Biochemist: The target is a bacterial PTS sugar transporter subunit IIB, possibly a single domain of it: MKIVAVCGMGIGTSVLLKMNAEKVLNQLGIEADVEAADIGVARGAAQSANIVLTSDELAGELGDVPAKVIIINNFFDLGEITAKISDAVQ

The starting design is an 89-residue minibinder: SRRVRELIRIFERAQRTGDARRFNREISAFMDRNFPVLPRPRTPRQRREAARFRRDLAESLERARRNGTYAEFIINFMEILLELMEKAQ

Backbone model:
Amino acid sequence: MKIVAVCGMGIGTSVLLKMNAEKVLNQLGIEADVEAADIGVARGAAQSANIVLTSDELAGELGDVPAKVIIINNFFDLGEITAKISDAVQ
Amino acid sequence: SRRVRELIRIFERAQRTGDARRFNREISAFMDRNFPVLPRPRTPRQRREAARFRRDLAESLERARRNGTYAEFIINFMEILLELMEKAQ
Repeated sequence: MKIVAVCGMGIGTSVLLKMNAEKVLNQLGIEADVEAADIGVARGAAQSANIVLTSDELAGELGDVPAKVIIINNFFDLGEITAKISDAVQ
Repeated sequence: SRRVRELIRIFERAQRTGDARRFNREISAFMDRNFPVLPRPRTPRQRREAARFRRDLAESLERARRNGTYAEFIINFMEILLELMEKAQ
């Protein structure tokens, strides 16, 4: 399973979302590859992804992608990320 | 390294004092000086995202303090920043 974490502030903020997603996946016992991508290259990265994690605004900018797009409201909130990833992988 | 020691001091002070507002100021200034976690916003959308990031950090720190999870939050955030600094080199 491949997950792409997308932010608009550059690769650094995407890494925040990526690393928090990795902690959640580890806690859930789910094996997945998480890639951080800036919005400028996210459509390409998303073509081979099962899931995209991003903000509401960037989801609109991303447009049509084959991946399931999960909107994360607070990238620091591990509880939110856990709930939304758990829901999506069922 | 010098950046890593500075970061550790900021996190240690935050754990010792529990002062979330000071931590938010210190960590924001550290990030602005030391690496492009939050690059300079150039568009209105980027400015909104930068403001959201800072607000969400402040809110999450205060929530963690109220919920008794402040130490766990601080450690997790330190791990993320240390990893980002290692990859940026």

Where do they meet?

Structural biologist: Mainly along binder helices 3 and 4. Helix 3 reaches target M9, N74 and the acidic E57, E61 and D77. Helix 4 lies along target G12, V15, L16, M19, N20 and K23, and both helices touch target F76. Every structure and outcome here is computed, with nothing measured.

Biochemist: What does the first trial, I80A, do to the binder?

Structural biologist: It is predicted to weaken binding greatly. I80, on helix 4, rests against target L16 and M19. Alanine probably cannot reach those hydrophobic side chains, and the variant has no reliable bound arrangement.

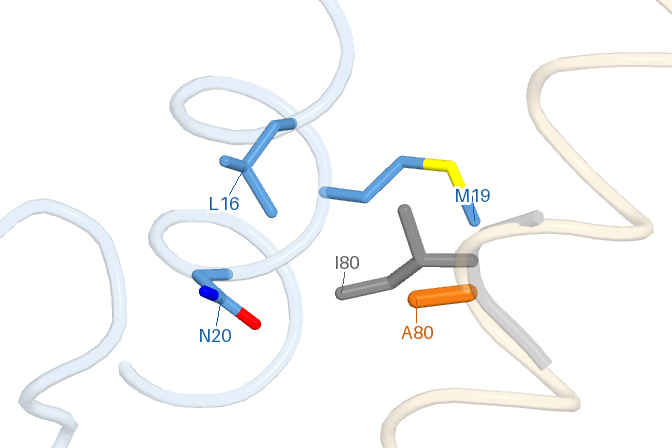
I80A laid onto the earlier pose, with the old side chain gray, the new one orange, and target L16, M19 and N20 blue. Here and below, any dashes link polar atoms that lie close in one sampled model; a bond that most other predictions lack is treated as absent in the text.

Biochemist: What about V37Y, R45E and E83K together?

Structural biologist: That variant is predicted to bind far worse and cannot be placed confidently. Beforehand, loop residue V37 grazes target G12, R45 forms a salt bridge with target E61, and E83 touches target M19. R45E could introduce charge repulsion, but its effect is not isolated.

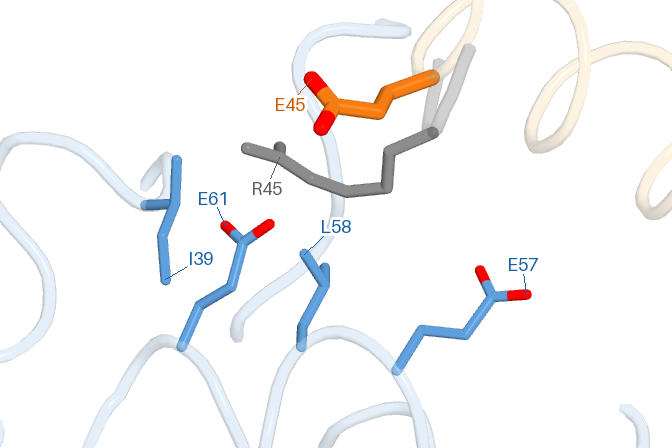
R45E with target I39, E57, L58 and E61.

Biochemist: And Q46M, E49R and F77W?

Structural biologist: They are predicted to be deleterious. On helix 3, Q46 skims target G8 and M9, while E49 contacts those and target L58. F77, on helix 4, meets target F76. E49R might ease repulsion from target E57, and tryptophan might crowd its site, but the variant's placement is too uncertain to explain the result.

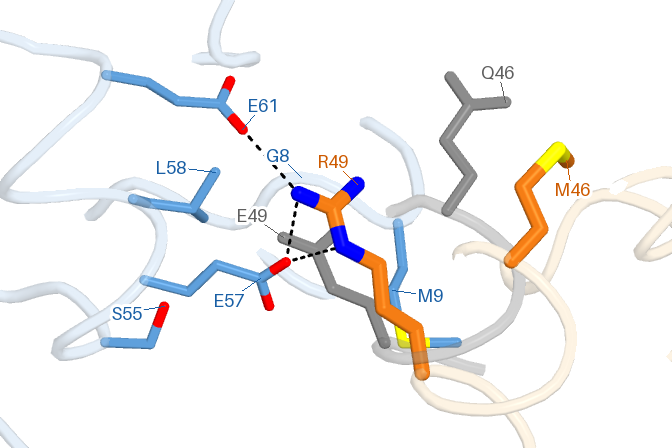
E49R and Q46M with target G8, M9, E57 and L58.

Biochemist: How do D56E and L57E fare?

Structural biologist: The modelled interface deteriorates sharply, leaving no dependable pose. Both original helix 3 residues touch target F76, and D56 also meets target N74. Replacing leucine with a charge beside an aromatic ring is plausibly costly, though D56E may contribute.

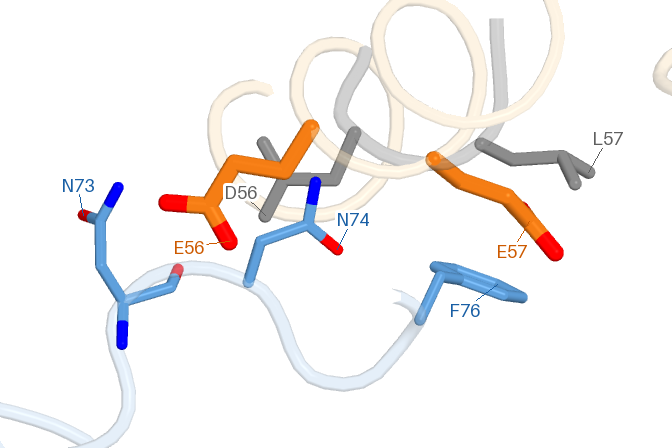
D56E and L57E laid onto the earlier pose, with target N73, N74 and F76.

Biochemist: What happens with R63V and N76S?

Structural biologist: They are predicted to weaken binding. Valine loses R63's salt bridge to target D77. Serine keeps N76's hydrogen bond to target K23, but loses the packing there and the bond to target N20. Either shortened side chain could be responsible.

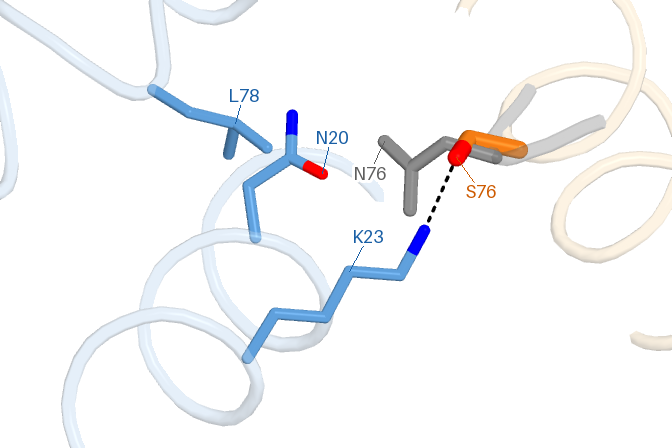
N76S with target N20, K23 and L78.

Biochemist: And L84I?

Structural biologist: It is predicted to bind better, and replaces the starting sequence as the working design. This helix 4 position still contacts target G12 and V15. Binder E83 gains contact with target V15, while R45 stops packing against target E61. Isoleucine branches nearer the backbone, which may fit this surface more closely.

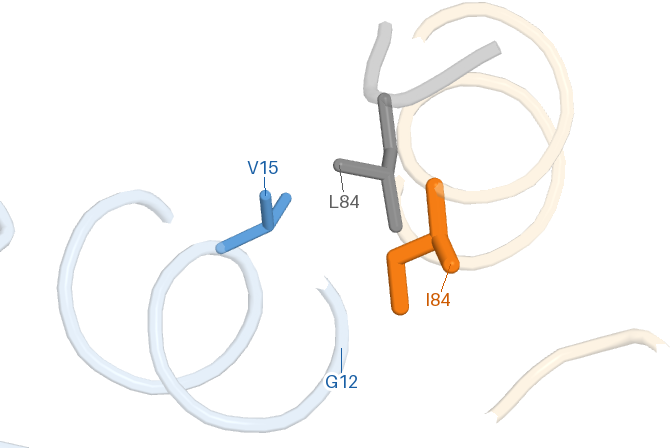
L84I with target G12 and V15.

Biochemist: What do R52I, I80A and K87A do?

Structural biologist: They are predicted to be strongly deleterious, with no trustworthy pose. In the working design, R52 pairs with binder D56 and hydrogen-bonds to the target N73 backbone, while K87 touches target V15. Given the earlier trial, shrinking I80 beside target L16 and M19 may suffice to explain this.

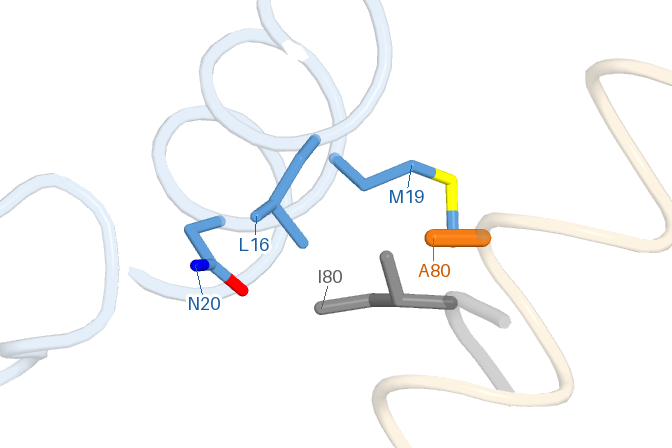
I80A with target L16, M19 and N20.

Biochemist: How about S60Y?

Structural biologist: It is predicted to bind much worse. S60, on helix 3, hydrogen-bonds to target N74 and touches target F76. Tyrosine contacts target F76 and D77 but loses that bond. Binder D56 gains a backbone hydrogen bond with target N74 and loses its internal bridge to R52. A small polar side chain seems better suited here.

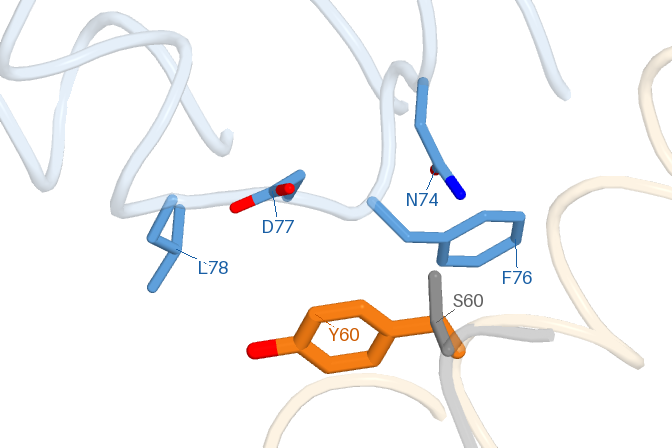
S60Y with target N74, F76, D77 and L78.

Biochemist: And L38Y with D56N?

Structural biologist: The modelled interface improves, and both edits are carried forward. Loop position 38 shifts from target G12 to M9. N56 keeps contact with target N74, loses target F76 and hydrogen-bonds to the target N73 backbone. Unlike aspartate, asparagine has a side chain that donates hydrogen bonds. That may outweigh losses such as R48's bridge to target E57, although neither edit is tested alone.

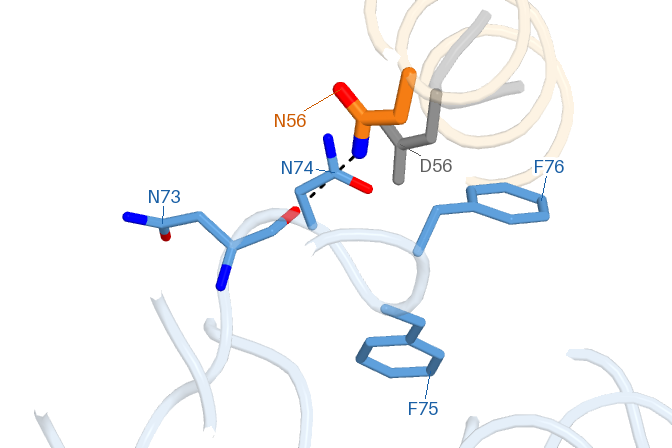
D56N with target N73, N74, F75 and F76.

Biochemist: What comes of P36N, I80M and I84F?

Structural biologist: They are predicted to weaken binding substantially. Loop position 36 loses its faint touch on target G12. M80 retains target M19 but loses L16, and F84 trades target G12 for I11 while keeping V15. Binder N76 also loses its bond to target N20. Shape probably matters along helix 4 as well as hydrophobicity.

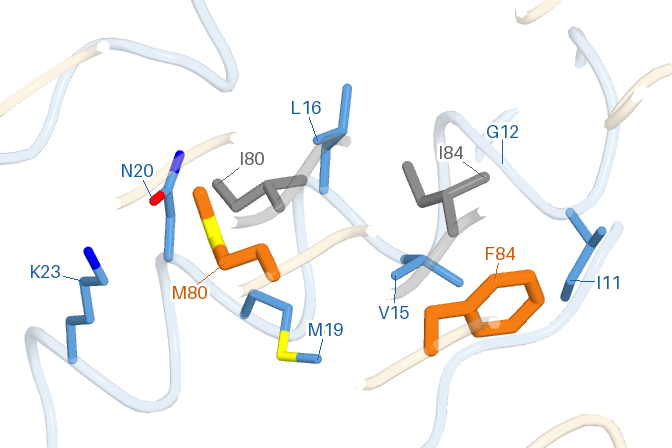
I80M and I84F with target I11, G12, V15, L16 and M19.

Biochemist: And F73A?

Structural biologist: It is predicted to be highly deleterious, and the binder's placement becomes uncertain. F73, on helix 4, joins binder F53, L57 and F77 around target F76. Removing its ring probably opens this hydrophobic pocket, and might also loosen the binder's fold.

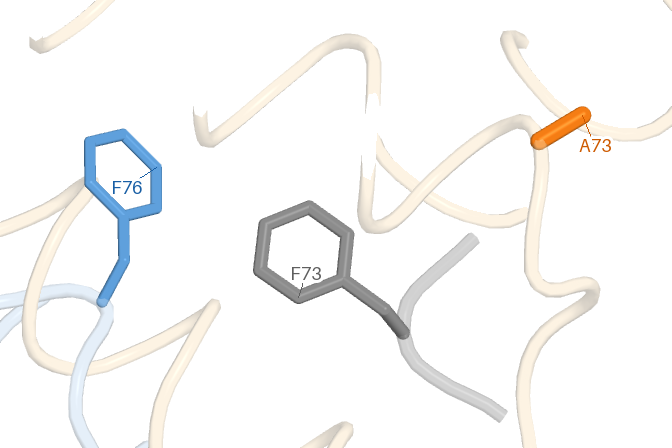
F73A laid onto the earlier pose, with target F76.

Biochemist: What does P39G do?

Structural biologist: It is predicted to be neutral and is not kept. Glycine loses proline's contact with target M9, but neighboring V37 picks it up, so the loop may compensate. Elsewhere, binder E49 loses target G8, and R48 replaces R52 in pairing with target E57.

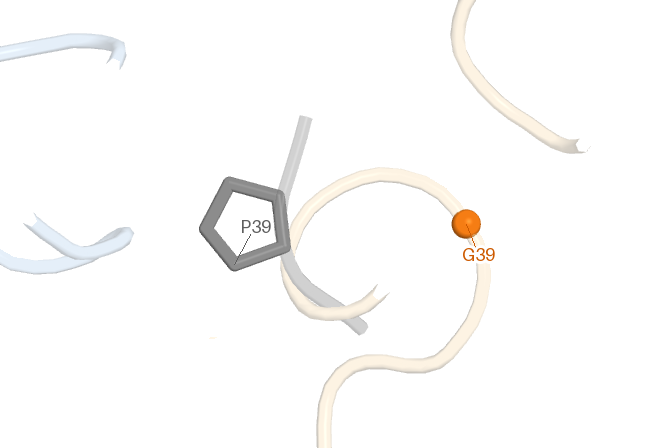
P39G, with the old binder laid onto the new pose.

Biochemist: How does I80N fare?

Structural biologist: The modelled interface deteriorates greatly. Asparagine keeps target M19 and adds a hydrogen bond to target N20, but loses target L16. Since the shifts at binder R48, E49 and R52 also accompany neutral P39G, lost hydrophobic packing is the likelier cause.

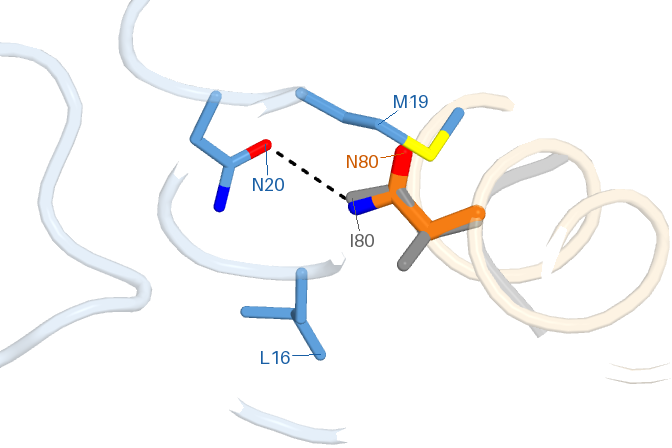
I80N with target L16, M19 and N20.

Biochemist: What about P39A, E86R and K87R?

Structural biologist: They are predicted to strengthen binding, and all enter the working design. A39 gives up target M9, and position 86 has no lasting target contact before or after. R87, on helix 4, adds packing against target V15, though it remains near the like-charged target K18. Binder R48 regains target E57, and N56 and S60 regain target F76. The benefit may be partly indirect, and no single edit can be credited.

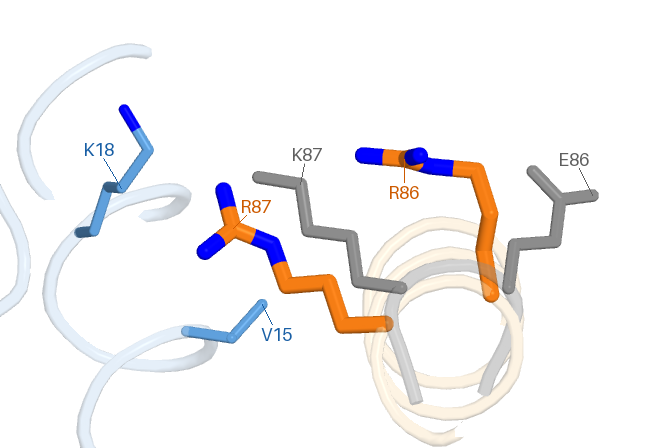
K87R and E86R with target V15 and K18.

Biochemist: And I27V, E83A and I84L?

Structural biologist: That variant is predicted to bind worse. Position 27, on helix 2, makes no consistent target contact either way. A83 keeps target M19 but loses V15, while L84 retains target G12 and V15. Undoing L84I and shortening E83 could both contribute.

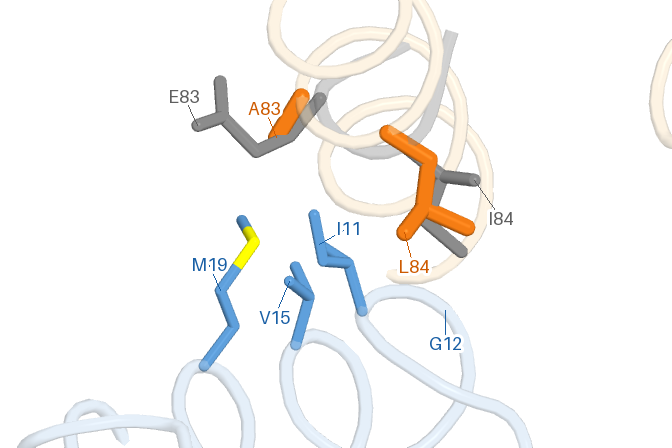
I84L and E83A with target I11, G12, V15 and M19.

Biochemist: What does E83D do?

Structural biologist: It is predicted to be deleterious. Aspartate preserves the charge and the contact with target M19, but no longer reaches target V15. Glutamate's extra methylene probably supplies useful packing.

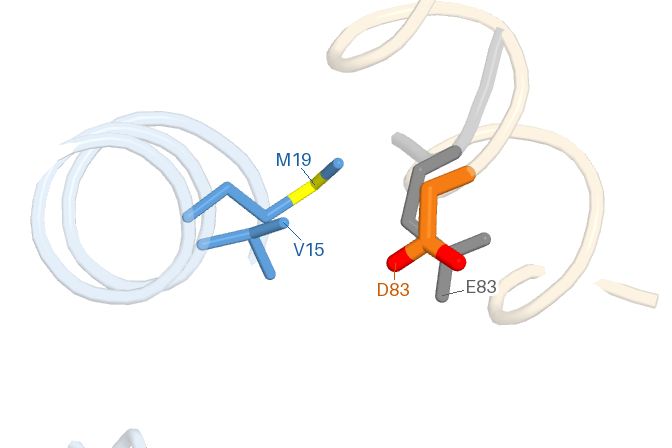
E83D with target V15 and M19.

Biochemist: Which design is best overall?

Structural biologist: The one carrying L38Y, P39A, D56N, L84I, E86R and K87R, predicted to bind far better than the start: SRRVRELIRIFERAQRTGDARRFNREISAFMDRNFPVYARPRTPRQRREAARFRRNLAESLERARRNGTYAEFIINFMEILLEIMRRAQ

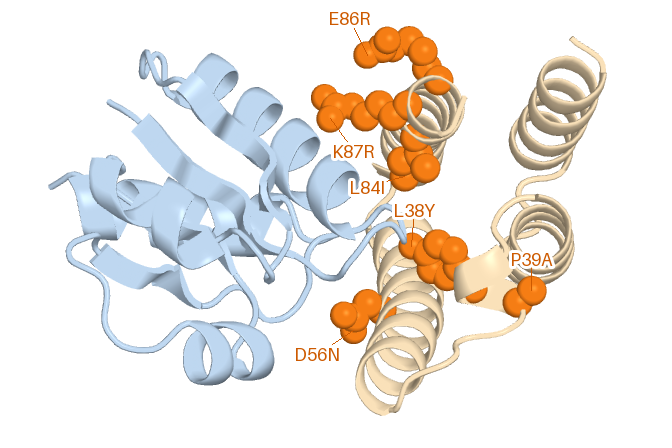
The final complex, with the target pale blue, the binder pale orange and side chains that differ from the start as orange spheres.

Biochemist: So what does this target want from a binder?

Structural biologist: The predictions favor a hydrophobic pocket around target F76, built from binder F53, L57, F73 and F77, with the clearest evidence for F73. Along helix 4, they favor isoleucine at 80 against target L16 and M19, isoleucine at 84 against target G12 and V15, and glutamate's reach at 83.

Around that core, they favor compact hydrogen-bonding residues: S60 for target N74 and, less certainly, N56 for the target N73 backbone and N76 for target N20. Binder arginines 45, 48, 52 and 63 complement target E57, E61 and D77, though none is tested alone. Loop position 39 appears tolerant.

In the binder, the predictions argue against alanine at 73 or 80, a polar residue at 80, a bulky ring at 60 and a shorter side chain at 83. More tentatively, they disfavor acidic residues at 45 and 57.